# Editing a helical minibinder against acetyltransferase Pat

The starting design was a 68-residue, three-helix minibinder that lay with its first helix across acetyltransferase Pat from Comamonadaceae.

Target sequence: MQQPARPAVFIRRVRTEDAQTMQIFLLGLSVPSRRNRFHGGISGAPPKLVAYLVNADGIRHSAWVACIWGADGEEIIGEAGWFVVDTERGSAELALSVLDGWQGTGVASRLMTTLMAGARDAGLRHLYGDVLDANRRMLAFMRKHGLEPGFDEPPDRGVERVSCELT

Starting binder: SSSEQLATYLMIKAQKIANRFSGDSSEDAKEAIEKLEKLLEKLLKTDDDDEIKEEFKELIEEVKEAAQ

This is the structural model for those sequences.
């Protein structure tokens, strides 16, 4: 008996209708993956967090999901986005997460490439991420995509801020 | 709304700071509280959502109590 092929992954902008599938995604993250995304204890899938993640306005907050077709329809296996923190400087904070079973399969890289293209199209000048020091895999991933420690802002305790210029 | 998105973003940032707060030293407590109060200042400039503003203030009080 052959093992089934891994389902095809597609990336699209988040939609308001994604609330239930986003909730399932958040609940599906392992404890370490949840800690890495939220820096600790956010219990379950709080309604305001789900609403934030699916109601991106495409202006100040832009977000994408990585999906597969499961038995009961589309399933979210990853999410990524950026929020414009400083509109005058054109600076946005990015964040992303991928279900543990899909990590190391290229999904995060595709989400990152998509969100960076979106940021460039929106005219943003800087992207940064705040990463827990212990999350060495994410730090290496950020560096691979051109995000390096900035020297203009001191790091928070236990967090490394990595950034890039968009030209 | 854009205001609701900003308010929720600020609350998420505040929760991350609170999650990272160790309580090991008075220096850590001062830094965490100062950052939270700066984020609260930004939140108070938004138009609405009194519920999230009160929730934010409660988070700051929880951090202050944990620092004592």
């Amino acid at each position: 008996m052959q093992q089934p092929a891994r389902p095809a992954v597609f990336i699209r902008r988040v939609r308001t209708e994604d609330a239930q599938t986003m909730q399932i995604f958040l609940l599906g993250l392992s404890v370490p993956s949840r800690r890495n995304r939220f820096h600790g204890g956010i219990s379950g899938a709080p309604p305001k967090l789900v609403a934030y993640l699916v109601n991106a306005d495409g202006i100040r907050h832009s977000a994408w999901v990585a999906c597969i077709w499961g038995a009961d329809g589309e399933e979210i296996i990853g999410e990524a986005g950026w929020f414009v923190v400083d509109t005058e400087r054109g600076s946005a904070e990015l964040a992303l997460s991928v279900l543990d079973g899909w990590q190391g399969t290229g999904v995060a890289s595709r989400l990152m490439t998509t969100l960076m293209a979106g940021a460039r199209d929106a005219g943003l000048r800087h992207l940064y991420g705040d990463v827990l020091d212990a999350n060495r895999r994410m730090l290496a991933f950020m560096r691979k995509h051109g995000l390096e420690p900035g020297f203009d802002e001191p790091p928070d305790r236990g967090v490394e801020r990595v950034s890039c210029e968009l030209t | 709304s854009s205001s609701e998105q900003l308010a929720t973003y600020l609350m998420i940032k505040a929760q991350k700071i609170a999650n990272r707060f160790s309580g090991d030293s008075s220096e850590d407590a001062k830094e965490a509280i100062e950052k939270l109060e700066k984020l609260l200042e930004k939140l108070l400039k938004t138009d609405d959502d009194d519920e999230i503003k009160e929730e934010f203030k409660e988070l700051i009080e929880e951090v202050k109590e944990a620092a004592q």

Near the start of that helix, binder Y9 sat against target Y52, F83 and V85, while binder K13 paired with target E93 and D130. Farther along, the helix met the target loops around H39 and D156. All structures and binding changes here were computed by a model, not measured.

Each variant was made from the baseline, meaning the best design up to that point. Edits always refer to binder residues.

## Helix 1 across the target's sheet and loops

L6S, Y9M and K13I together were predicted to be very damaging. The variant could not be placed reliably, so its contacts are unknown. Plausibly it suffered because methionine could not replace the tyrosine's hydrogen bond to target E93, and isoleucine offered no charge to the E93/D130 pair.

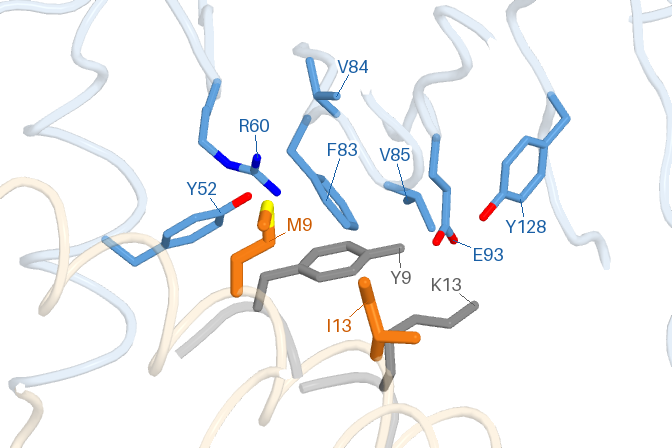
Y9M and K13I near target Y52, F83 and E93, with old side chains gray, new ones orange and target residues blue. Throughout, dashed lines are the polar contacts of just the one model drawn; the description keeps to bonds found in a majority of the models.

With L6G, Y9D and E51K, predicted binding was far weaker, again without a dependable pose. The leucine had rested on target R60 and F83, whereas the glutamate only grazed target K48. Glycine tends to loosen helices, and aspartate would put a negative charge near target E93, so either could have contributed.

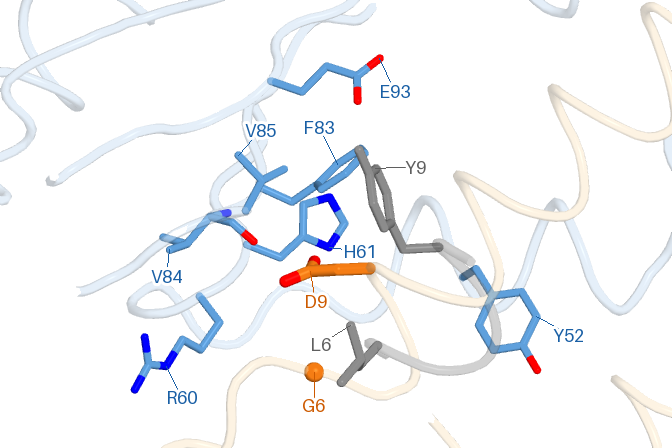
Y9D and L6G beside target Y52, R60, F83 and E93.

L6E, R20N and F21Y were predicted to be advantageous and entered the baseline. Binder E6 formed a salt bridge with target R60 while still touching F83. The shorter N20 kept a hydrogen bond to target H39 but gave up the arginine's salt bridge to D156. Binder Y21 lay against target D156 and R157 and hydrogen-bonded to the R157 backbone, where phenylalanine had made no lasting contact. These gains presumably outweighed the loss of the arginine.

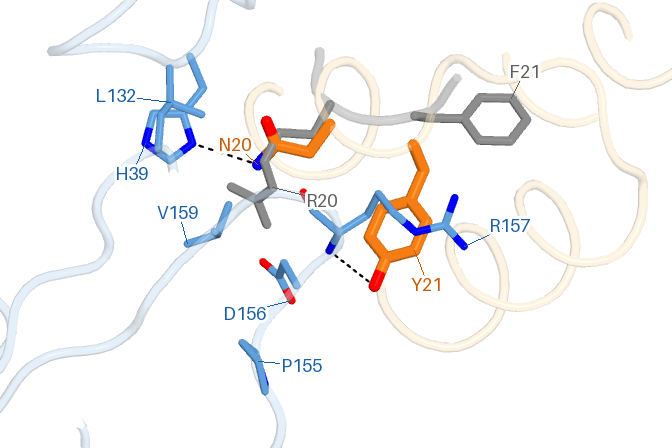
R20N and F21Y with target H39, D156 and R157.

## Helix 2 and the target's K48 region

Predicted binding was stronger with L43H, L44E and D50E, and all were carried forward. Neither leucine had engaged the target steadily. Binder H43 now touched target K48 and bonded to it through its own backbone, while binder E44 contacted target P46 and K48 and hydrogen-bonded to the latter's backbone. Position 50 stayed out of the interface. Polar residues may have let helix 2 settle beside the charged lysine.

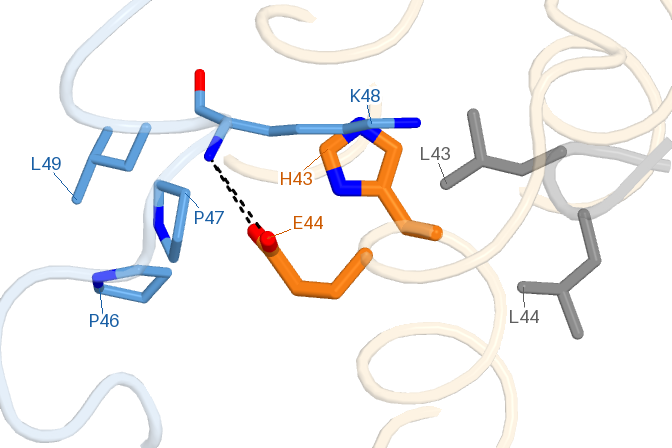
L44E and L43H near target P46 and K48, with the old binder overlaid on the new pose.

## The two ends of helix 1

E6R with N19R made predicted binding much weaker. The salt bridge to target R60 gave way to two positive charges side by side, a likely penalty. Binder R19 leaned on target G40 and G41, which the asparagine had only brushed, but its own effect could not be separated.

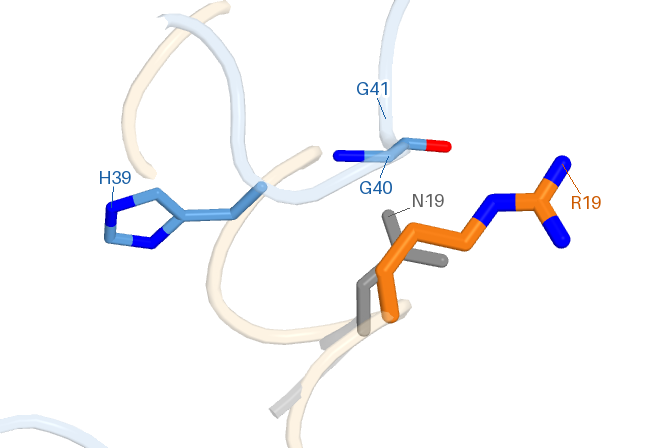
N19R beside target H39, G40 and G41.

The variant carrying Q5R, Y9F and D24N was predicted to be damaging. Binder R5 traded the glutamine's hydrogen bonds to target Y52 and H61 for one to the N55 backbone and a salt bridge with D57. Binder F9 preserved the ring packing but lacked the hydroxyl that bonded to target E93. Position 24 had no steady contact either way, making the lost hydrogen bonds the likelier cause.

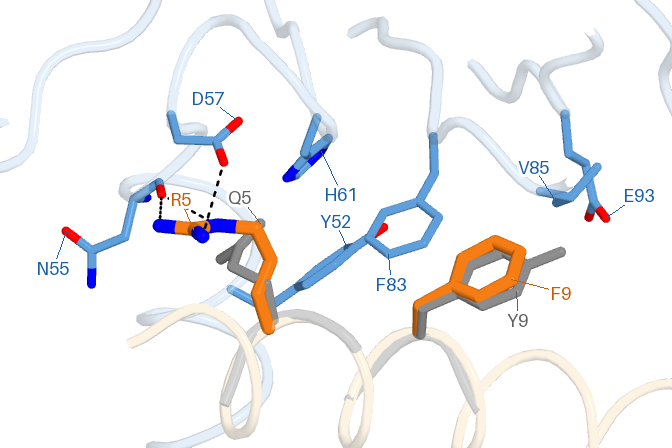
Q5R and Y9F among target Y52, N55, D57, H61 and E93.

Q15A and I17T gave stronger predicted binding and joined the baseline. Alanine surrendered the glutamine's hydrogen bonds to the backbone of target F38 and G40 but still fitted against G41 and I42. Threonine hydrogen-bonded to target D156, which isoleucine had scarcely reached. A hydroxyl suits a carboxylate neighbour, and a small side chain may suit the glycine-containing loop, though neither edit was tested alone.

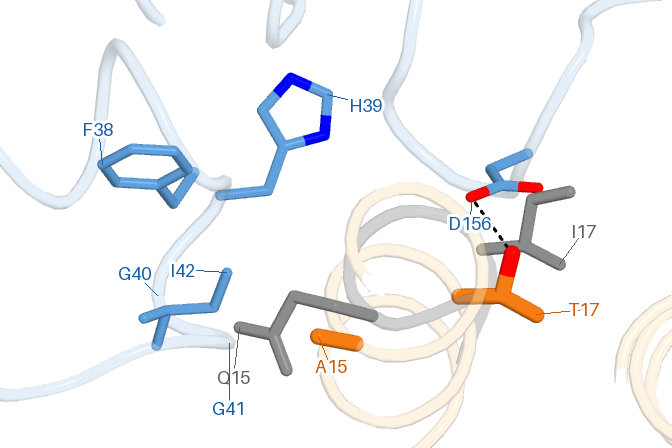
Q15A and I17T with target F38, G40, G41, I42 and D156.

A15I plus D49Y was predicted to be strongly damaging. Isoleucine touched target G41 and I42 just as alanine had, and position 49 remained unengaged, so the local contacts do not explain the result. Elsewhere, binder H43 lost target K48, suggesting that the binder had shifted.

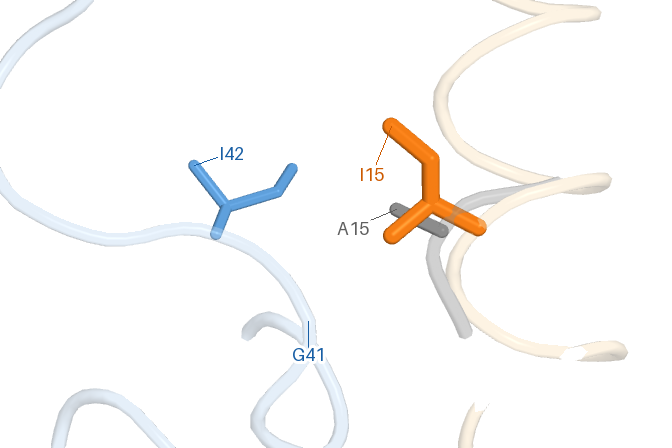
A15I against target G41 and I42.

## The acidic patch around target E93

Predicted binding fell sharply with E6L and K13E. Leucine still lay on target R60 and F83 but could not form a salt bridge. Binder E13 faced target E93 and D130 with a like charge where lysine had paired with both. Turning that attraction into repulsion was probably costly.

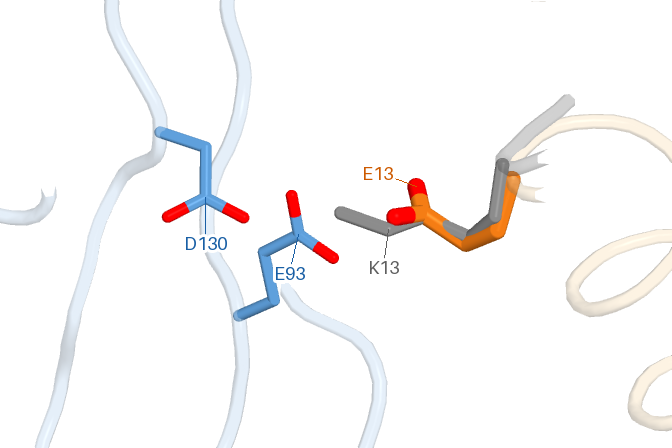
K13E facing target E93 and D130.

Y9H with D49V was predicted to be tolerated, leaving binding about the same and the baseline unchanged. Histidine lost target V85 but kept contact with Y52 and F83 and hydrogen-bonded to Y52 and E93, suggesting that another polar ring could serve here. Binder K16 took over the salt bridge to target E93 from binder K13, and position 49 again made no steady contact.

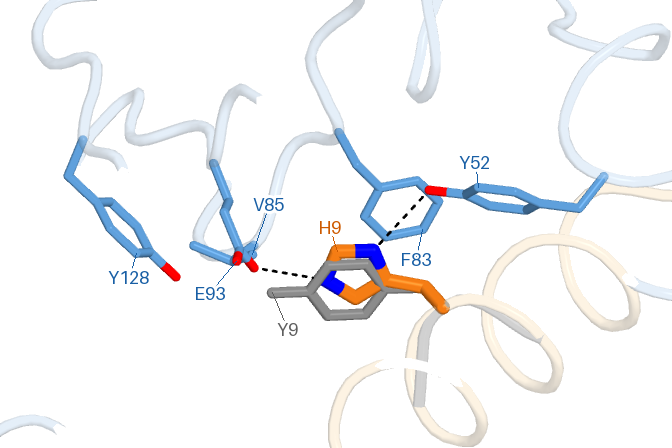
Y9H among target Y52, F83, V85 and E93.

Combining Y9M, K16N and N19M left predicted binding far weaker, with no trustworthy placement. In the baseline, binder K16 had rested on target F38 and H39, and binder N19 had bonded to the H39 backbone. Replacing both along with the tyrosine may have loosened the hold on loop and sheet at once.

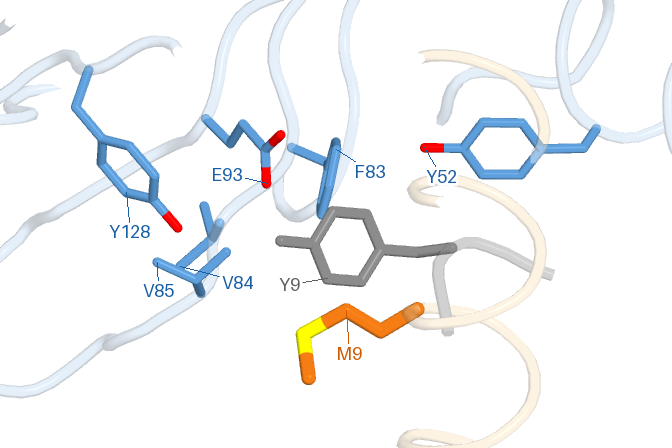
Y9M near target Y52, F83, V85 and E93.

E6W, K13R and D24Y were predicted to be highly damaging. Arginine preserved the salt bridges to target E93 and D130. However, tryptophan only stacked against target R60 and F83, and tyrosine lost the salt bridge that binder D24 made to target R157 in this baseline. Losing both acidic partners is a reasonable explanation, although the bulkier arginine cannot be cleared.

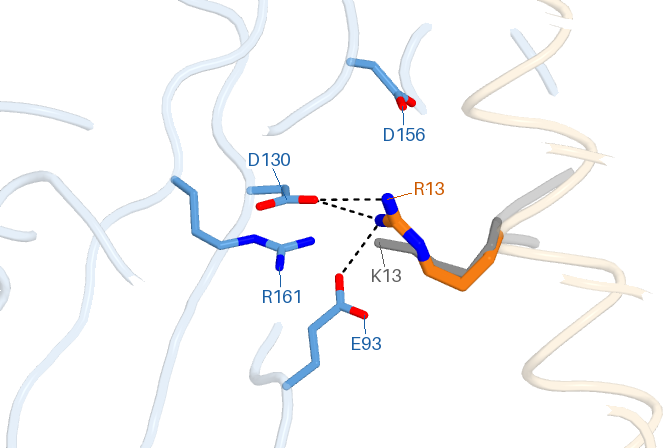
K13R with target E93, D130 and R161.

## The target's H39 and D156 loops

For K16Y, T17S and N20F, predicted binding was much weaker, and the pose was too uncertain to read. Binder T17 had hydrogen-bonded to target D156, and binder N20 to both H39 and D156. Phenylalanine's side chain cannot make those bonds, and two added rings may have crowded this polar region.

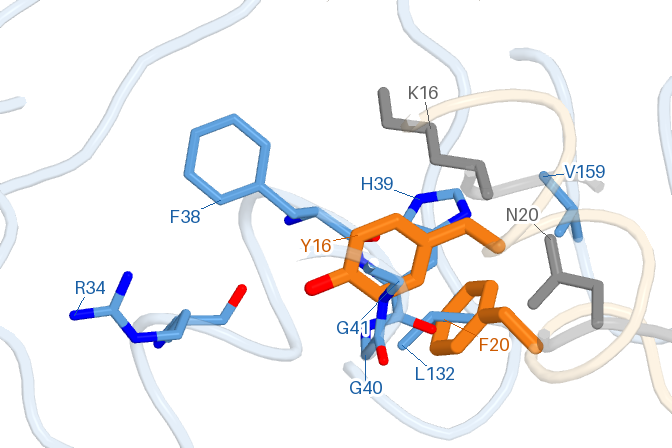
K16Y and N20F near target F38, H39 and V159, with the variant overlaid on the earlier pose.

Y21K paired with D24R was predicted to be severely damaging. Neither new residue held on to the target, so the tyrosine's contacts with target D156 and R157 disappeared along with the aspartate's salt bridge. Two positive side chains were probably poor neighbours for target R157.

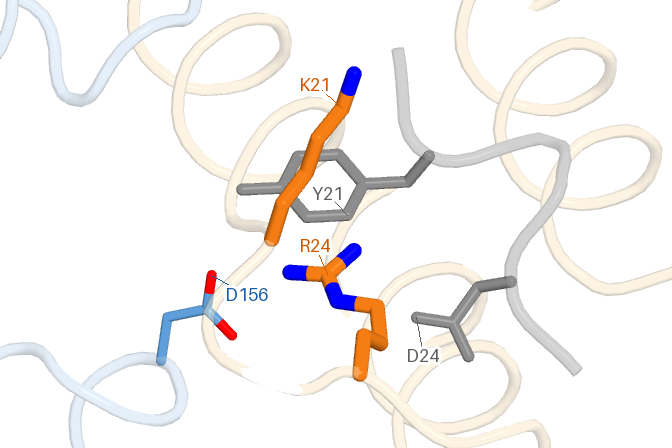
Y21K and D24R near target D156, with the old binder overlaid on the new pose.

## Helix 1 and the flanking helices

T8P, Y9F and E44R weakened predicted binding. Proline kept the threonine's contact with target Y52 but may have strained the helix. Phenylalanine again lacked the hydrogen bond to target E93, and arginine only skimmed target K48, where glutamate had bonded to the backbone. Any of these could have mattered.

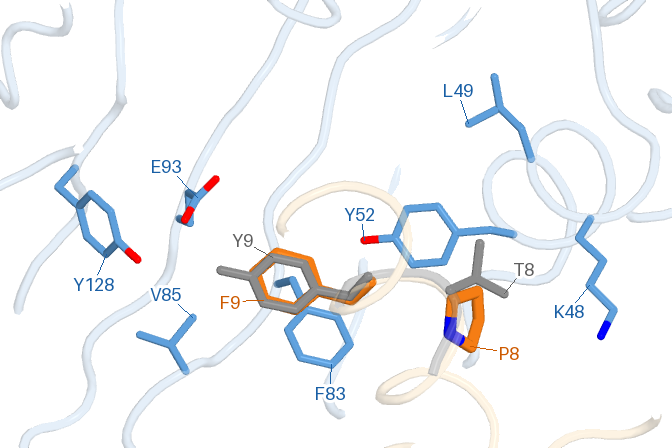
Y9F and T8P beside target L49, Y52, F83 and E93.

With K16N, D49E and A67M, predicted binding dropped steeply, and no reliable complex emerged. Binder A67 had bonded through its backbone to target R157, while position 49 had no steady partner. Shortening binder K16 may have cost its packing on target F38 and H39, but that edit was never isolated.

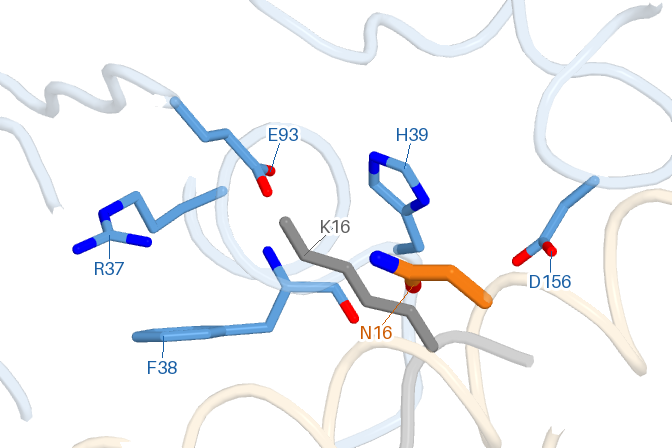
K16N near target R37, F38 and H39, with the variant overlaid on the earlier pose.

## The whole interface

The best design carried L6E, Q15A, I17T, R20N, F21Y, L43H, L44E and D50E. Its interface was modelled confidently, and its predicted binding was far stronger than the starting design's.

Final binder: SSSEQEATYLMIKAAKTANNYSGDSSEDAKEAIEKLEKLLEKHEKTDDDEEIKEEFKELIEEVKEAAQ

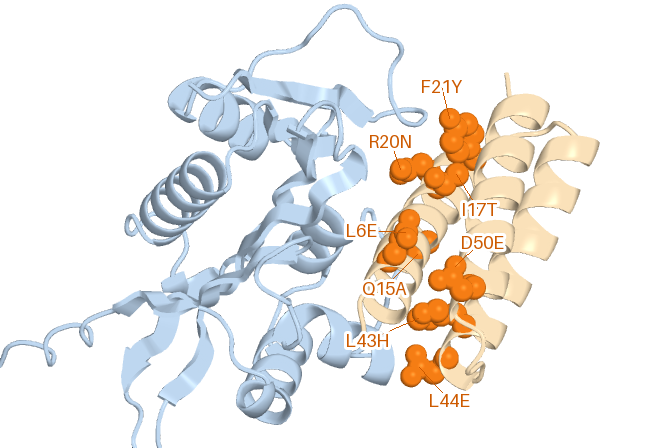
The final complex, with the target pale blue, the binder pale orange and side chains that differ from the start as orange spheres.

The predictions favored an interface carried by helix 1, although each preference is inferred from grouped edits. Binder position 9 wanted a ring able to hydrogen-bond to target E93, either tyrosine or histidine, with binder Q5, T8 and I12 gathered around target Y52. Complementary charges surrounded this core: glutamate at 6 for target R60, lysine at 13 for target E93 and D130, and aspartate at 24 for target R157.

Along the target's loops, the favored binder had a small A15, a long K16, compact polar residues at 17, 19 and 20, and tyrosine at 21. Polar residues at 43 and 44 extended the interface to target K48. The predictions argued against like charges opposite target R60, E93 or R157, losing the polar ring at 9, replacing the lysine at 16, large hydrophobic residues at 15 or 20, and glycine or proline within helix 1.